# Mutations in a nanobody designed against Gp206

The nanobody covered a surface of Gp206 where β-strands lie beside a helix bearing both hydrophobic and acidic side chains. All structures and outcomes below were computed from models of the interface, not measured.

Target sequence: MNKVTVLLERSPYRYVSVGILDNGYPDYRIQKFDEWTKRYKDMYLCDNAMQIDTAMEDFEYTKWLDPDPEVGAYRKWN

Starting nanobody: DVQLQASGGGSVQAGGSLRLSCVASQNSSDIVLWGWYRQVPGSQRERVALIDLVLTEYAGSVEGRFTISRDNAKNSIYLQMNNLKPEDSAVYYCRAYSGGSYWGQGTQVTVSS

Structure prediction before any mutation:
Amino acid sequence: MNKVTVLLERSPYRYVSVGILDNGYPDYRIQKFDEWTKRYKDMYLCDNAMQIDTAMEDFEYTKWLDPDPEVGAYRKWN
Amino acid sequence: DVQLQASGGGSVQAGGSLRLSCVASQNSSDIVLWGWYRQVPGSQRERVALIDLVLTEYAGSVEGRFTISRDNAKNSIYLQMNNLKPEDSAVYYCRAYSGGSYWGQGTQVTVSS
Repeated sequence: MNKVTVLLERSPYRYVSVGILDNGYPDYRIQKFDEWTKRYKDMYLCDNAMQIDTAMEDFEYTKWLDPDPEVGAYRKWN
Repeated sequence: DVQLQASGGGSVQAGGSLRLSCVASQNSSDIVLWGWYRQVPGSQRERVALIDLVLTEYAGSVEGRFTISRDNAKNSIYLQMNNLKPEDSAVYYCRAYSGGSYWGQGTQVTVSS
């Protein structure tokens, strides 16, 4: 059972580590809060620490990765 | 709330070595991702190295010369800097993510010709 560790939360997103992939690399994900289910859902599976670190620093990059960026768009986040 | 303390900076001649340390102020063994960053006055802070529970990653300009490591028992990371060059001169900062982004105070590294 993989433990979810929250690295950073910046609404509607959170940045998490969920353990180690079968290929030995860490499993970093960007998740987005889903208003219908009231749960965070995987939005983007990051390739490495560098990518998730970049996304945590650059909110526009996070939004660029989001296929539906306008969901929740009308409020300041974090 | 995590507090980070960086140390180990100093002045060395080109070709020399330094070892930086960064310690977290509390028993936060759940820090997954740490990093070292550096900044020269007038420039943006740049990423130097990252370490997680499994892997390390480096900026191209330091790969082969710098080594990041961690000691979870001491809540610490280190940066071993070998074959230092004048362009490595900067203020070095450590960073950790733990439900937020936390920075240490800088430690100055000065490399003279």

Numbering is sequential along each chain and follows no antibody scheme. In the starting model, binder CDR3 ran along target Val6 and Leu7, CDR1 touched Thr5 and Leu7, and CDR2 reached from the target's Ile20, Pro26 and Tyr28 to its helix. There, several binder side chains converged on target Asp53. Each round mutated the best design so far and was compared with it, and only improvements were carried forward.

1. D52F+G99L was predicted to destabilize the complex severely. Binder Asp52 had hydrogen-bonded to target Tyr28, and binder Gly99 had paired with the backbone of target Val6 and Leu7. The variant could not be placed reliably. Added bulk may have disrupted either site, but the two effects could not be separated.

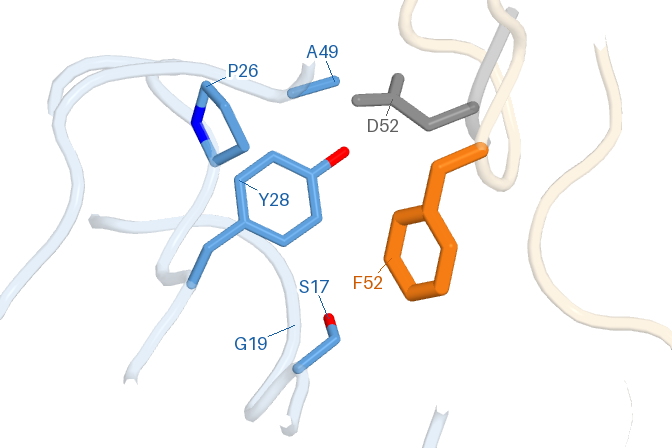
D52F near target Pro26 and Tyr28, with the old side chain gray, the new one orange and target residues blue. Only one of the repeated predictions is pictured each time, with dashes for its possible hydrogen bonds; the text counts only contacts that most of the models share.

2. With E57Y+S98Y, the binder was expected to grip more tightly, and both mutations were kept. Binder Tyr57 gave up glutamate's hydrogen bond to the target Ala49 backbone but lay against Asn48, Ala49 and Met50. Binder residue 98 only grazed the target before and after, so aromatic packing at the helix's start was the likelier, though unisolated, cause.

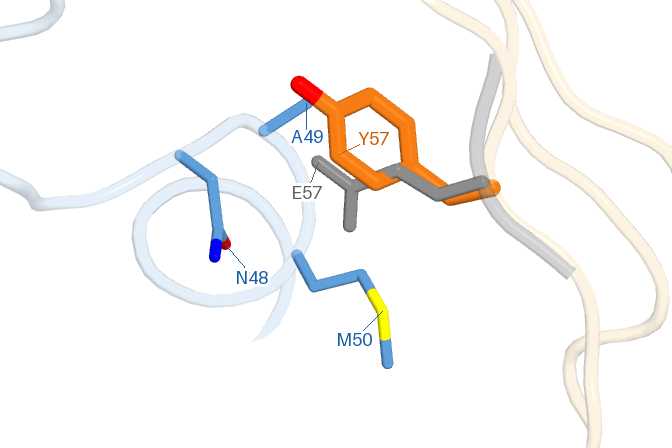
E57Y beside target Asn48, Ala49 and Met50.

3. The L55F+Y57I variant was predicted to bind about as strongly and was not kept. Binder Phe55 added target Pro26 to an existing contact with Tyr25, while binder Ile57 retained target Ala49 and Met50 but lost Asn48. The gain and loss may have offset each other.

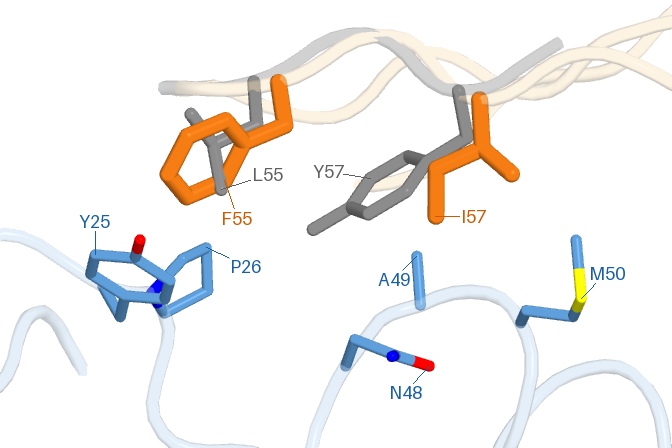
L55F+Y57I with target Tyr25, Pro26 and Asn48 to Met50.

4. G99P loosened the binder's modelled hold. The backbone hydrogen bonds to target Val6 and Leu7 disappeared, although binder Leu33 gained contact with target Ala49. Proline lacks an amide hydrogen and restricts the backbone, which probably made it a poor partner for this strand.

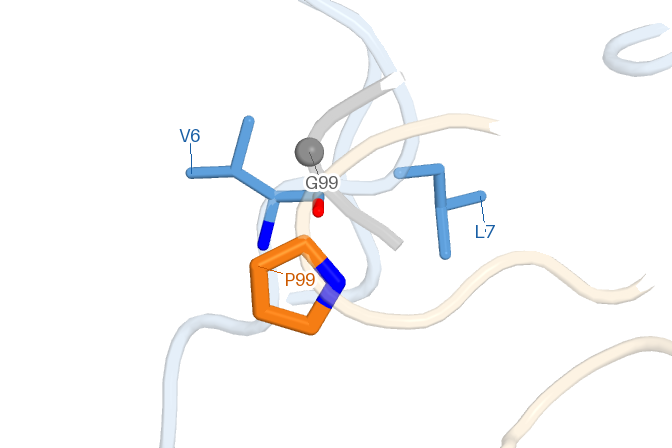
G99P beside target Val6 and Leu7.

5. D52Y+R95K greatly worsened predicted binding. Binder Asp52 had hydrogen-bonded to target Tyr28, and binder Arg95 had formed a salt bridge with target Glu57. No dependable arrangement emerged for the variant. Because lysine preserves the positive charge, the bulky tyrosine was the more plausible cause.

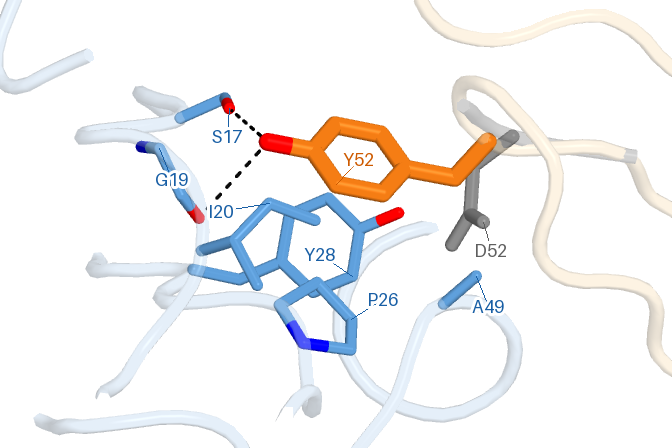
D52Y among target Ser17, Ile20, Pro26 and Tyr28.

6. V32A+L55F+Y57S destabilized the computed complex. Binder Ala32 lost valine's packing against target Thr5, and binder Ser57 reached only target Met50. The backbone bond from binder Gly99 to target Leu7 also went. Binder Phe55 again reached target Pro26, apparently too little to compensate for the smaller side chains.

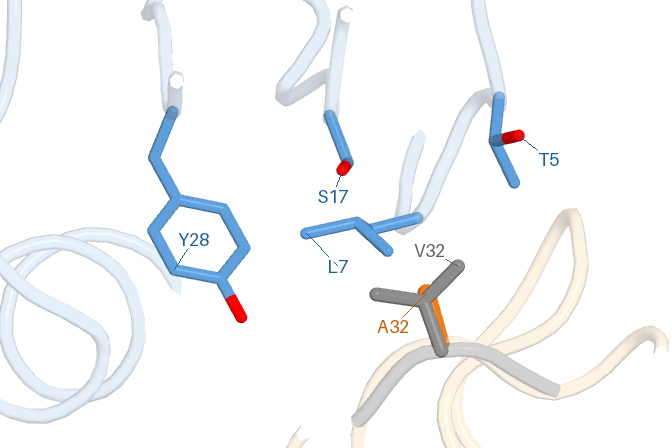
V32A with target Thr5, Leu7, Ser17 and Tyr28.

7. Once S28D+R95K+G99N was made, the predicted grip tightened, and all three mutations were carried forward. Binder Lys95 formed salt bridges with target Asp53 and Glu57, where arginine had reached only Glu57. Binder Asn99 preserved the backbone pairing, and residue 28 had no lasting target contact in either form. New hydrogen bonds joined binder Arg47 to the target Met50 backbone and binder Tyr97 to target Glu57. This richer polar network plausibly explained the gain, though no mutation was tested alone.

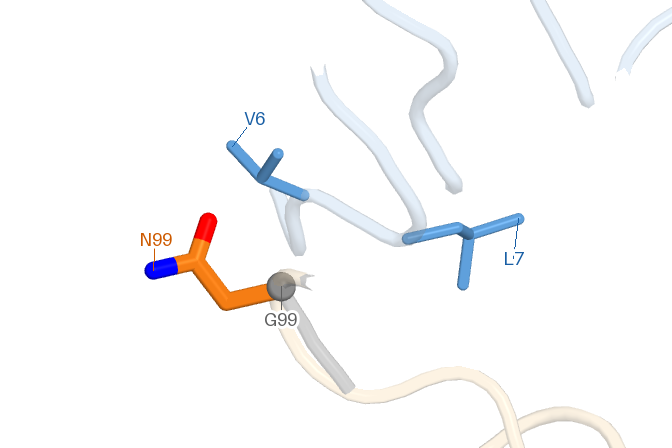
G99N beside target Val6 and Leu7.

8. The L53N variant was expected to bind about as strongly and was set aside. Neither side chain at binder position 53 engaged the target consistently. A salt bridge appeared between binder Asp30 and target Lys3, without evident benefit.

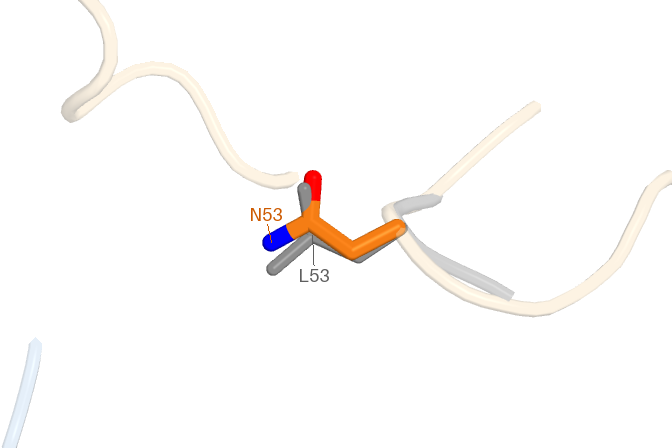
L53N, with no target residue close enough to be drawn.

9. V32Y+D52W made the predicted hold far looser, leaving no trustworthy placement. Binder Val32 had rested on target Thr5, and binder Asp52 had bonded to target Tyr28. Large rings at these positions may have crowded the target's strands.

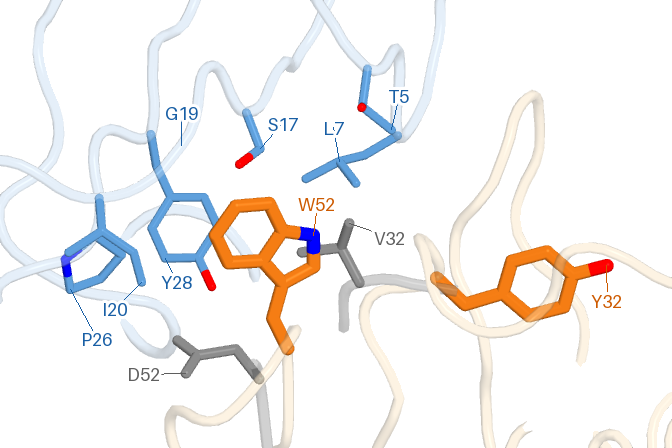
V32Y+D52W near target Thr5, Leu7, Pro26 and Tyr28.

10. Y57W worsened computed binding. Tryptophan covered target Asn48, Ala49 and Met50 as tyrosine had, but binder Arg47 lost its hydrogen bond to the Met50 backbone. The larger ring reached no additional residue and may have disturbed the neighbouring fit.

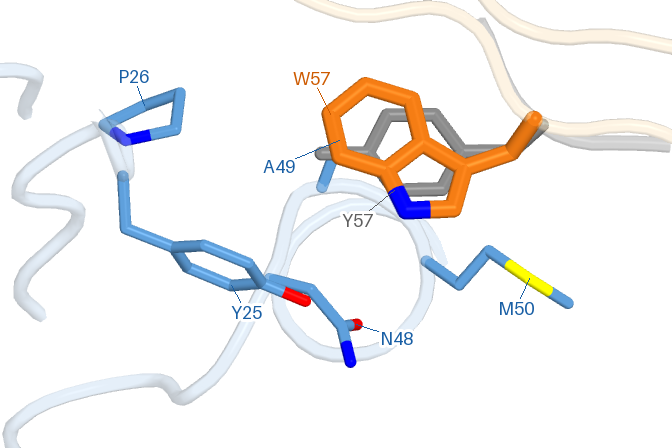
Y57W with target Tyr25, Pro26 and Asn48 to Met50.

11. Y98D was predicted to stabilize the complex and joined the best design so far. Like tyrosine, aspartate only brushed target Val6 and Leu7. The gain belonged to this mutation alone, but the contacts did not explain it.

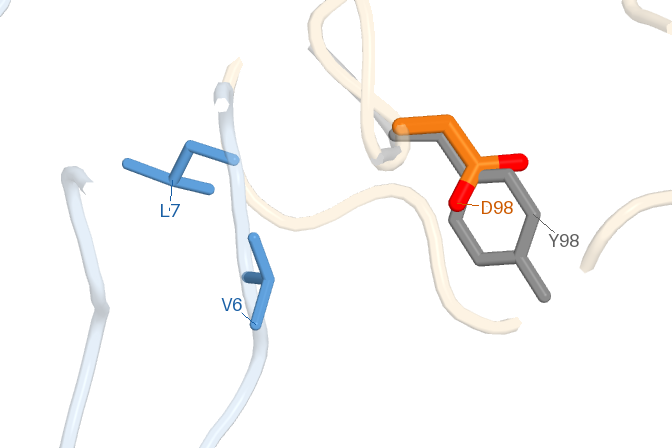
Y98D near target Val6 and Leu7.

12. With Y57F+K95R+Y97F, the binder was expected to grip more loosely. Both phenylalanines retained their packing, but binder Phe97, lacking a hydroxyl, lost the hydrogen bonds to target Asp53 and Glu57, and binder Arg95 bridged only to Glu57. Bonds from binder Arg47 to the target Met50 backbone, and from binder Asn99 and Gly100 to target Leu7, also vanished. Extra packing by binder Val32, Asp52 and Val54 apparently could not replace these polar contacts.

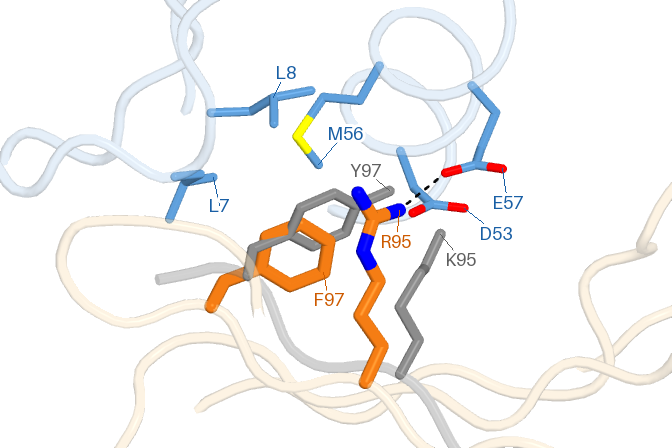
K95R+Y97F with target Leu7, Asp53, Met56 and Glu57.

13. The L50Y+D52N+Y97R variant was predicted to bind far less strongly and had no convincing position on the target. Binder Leu50 had packed against the helix, Asp52 had bonded to target Tyr28, and binder Tyr97 had rested on target Leu7 and Met56 while bonding to the acidic pair. Arginine might suit those acids yet replace the ring poorly, although any of the mutations could have contributed.

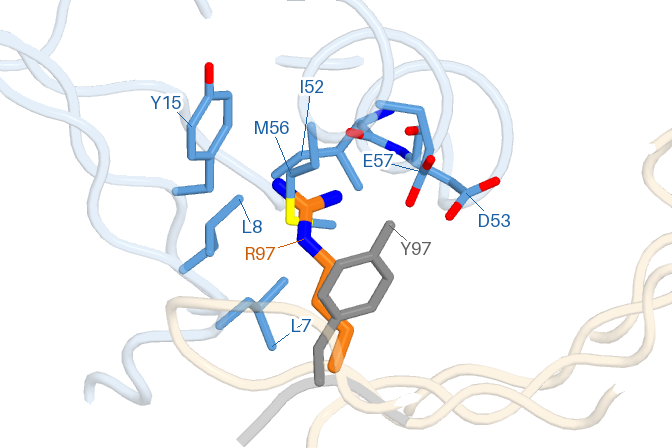
Y97R laid onto the earlier design's pose, near target Leu7, Asp53, Met56 and Glu57.

14. D30S+V32G+L33D greatly loosened the modelled hold, and the binder docked differently. Its Ser30 and Gly32 made no sustained contact, and the packing on target Thr5 was gone. Binder Asp33 formed salt bridges with target Arg39 and Lys41. Leucine had sat near a largely hydrophobic patch, where a charge may have disfavored the original arrangement.

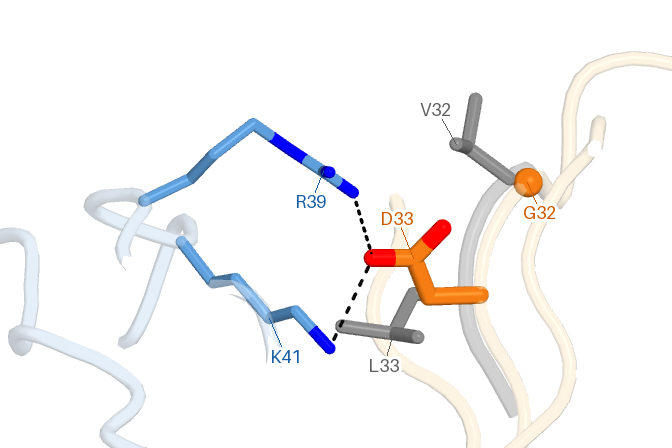
V32G+L33D with target Arg39 and Lys41, the old binder laid onto the new pose.

15. L50Y+D52W+L55F sharply worsened predicted binding. Binder Tyr50 added a hydrogen bond to target Asp53, binder Trp52 packed more broadly and bonded to target Ser17 instead of Tyr28, and binder Phe55 lay on target Ile20 and Pro26. However, binder Arg47 lost its hydrogen bonds to target Met50 and Thr54, and binder Val54 left target Pro26. The rings may have gained contacts by displacing more useful ones.

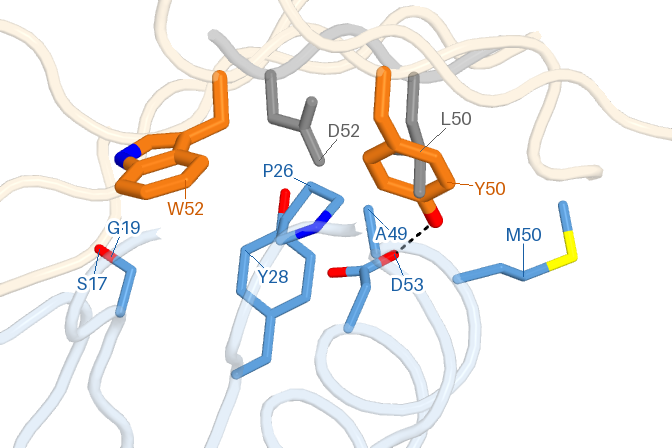
L50Y+D52W with target Ser17, Tyr28, Met50 and Asp53.

16. L33W strongly destabilized the computed complex. Leucine had only skimmed the target, whereas tryptophan pressed against its Leu7, Tyr28, Ala49 and Asp53. Despite some added packing elsewhere, binder Arg47 lost its bond to the target Met50 backbone, and binder Tyr57 lost target Asn48. The ring probably acted as a wedge in a space too small for it.

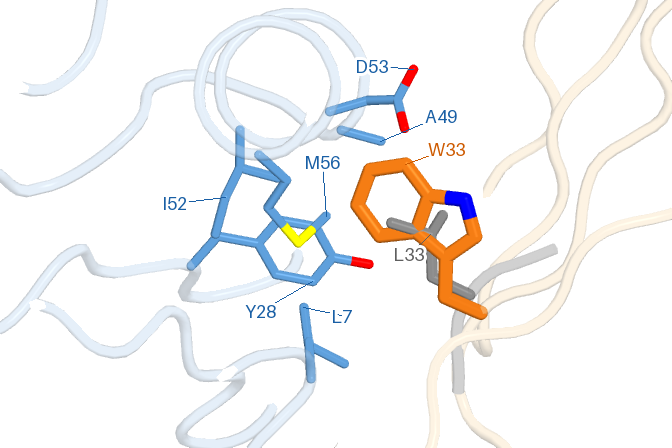
L33W among target Leu7, Tyr28, Ala49 and Asp53.

17. After L33F+Y57R+N99F, the expected grip was far looser. Binder Phe33 pressed into much the same patch as tryptophan had, and binder Arg57 kept only target Met50. Binder Phe99 retained the backbone pairing and added packing on target Val6. Binder Arg47 again lost its bond to the target backbone, and Val32 left target Thr5, consistent with crowding at binder position 33 without isolating it.

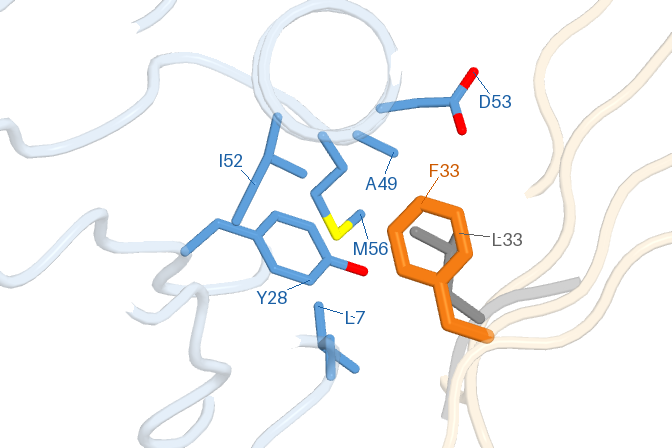
L33F among target Leu7, Tyr28, Ala49, Ile52 and Asp53.

18. The D52Y+Y97V variant was predicted to bind much less strongly, and its placement was uncertain. Valine lacks the reach and hydroxyl with which binder Tyr97 had engaged target Leu7, Met56, Asp53 and Glu57. Replacing binder Asp52, the partner of target Tyr28, may have mattered as much.

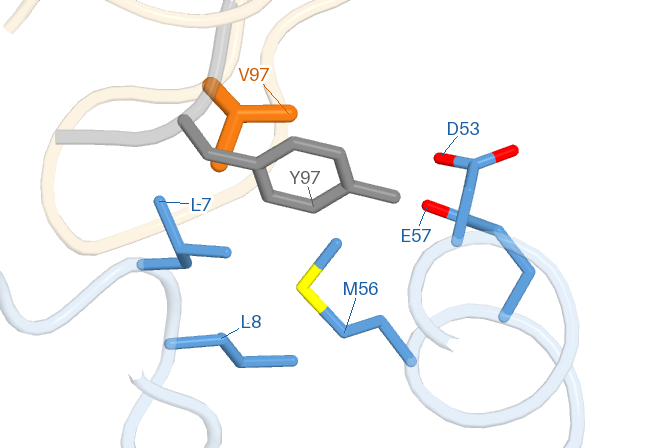
Y97V near target Leu7, Asp53, Met56 and Glu57.

19. Y97W+D98M loosened the predicted hold. Binder Trp97 extended its packing to target Leu8 and Glu57 and kept the hydrogen bond to Asp53, but lost the one to Glu57. Binder residue 98 remained in marginal contact. Either the missing bond or the removal of binder Asp98 could have been responsible.

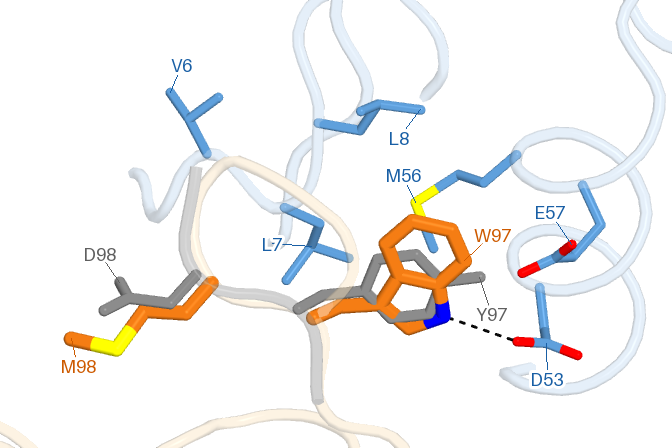
Y97W+D98M with target Val6 to Leu8, Asp53, Met56 and Glu57.

The best design overall came from round 11. It differed from the start by S28D+E57Y+R95K+S98D+G99N and was predicted to bind far better, with a confidently modelled interface.

Final nanobody: DVQLQASGGGSVQAGGSLRLSCVASQNDSDIVLWGWYRQVPGSQRERVALIDLVLTYYAGSVEGRFTISRDNAKNSIYLQMNNLKPEDSAVYYCKAYDNGSYWGQGTQVTVSS

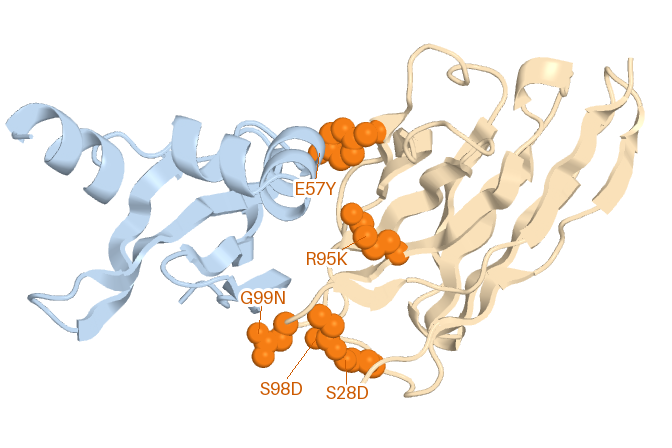
The final complex, with the target pale blue, the binder pale orange and side chains that differ from the start as orange spheres.

The predictions favored a binder that met target Asp53 and Glu57 with positive charges and hydrogen-bond donors. Binder Lys95 and Tyr97 engaged both acids, while framework Tyr37 and Arg47 engaged Asp53. Around this network, they favored leucine at binder position 50 and tyrosine at 57 against the helix, with compact valines at 32 and 54 against the strands. Binder positions 99 and 100 needed a backbone able to pair with the target strand at Val6 and Leu7. Aspartate was preferred to tyrosine at binder position 98, for reasons that remained unclear.

The predictions also favored retaining binder Asp52 against target Tyr28: every variant replacing it fared far worse, although each carried other mutations. Single mutations argued against proline at binder position 99 and tryptophan at 33 or 57, while combinations cast doubt on phenylalanine or aspartate at 33 and on replacing Tyr97. Across the rounds, extra packing did not improve predicted binding when it came at the cost of hydrogen bonds to the target's helix or strand.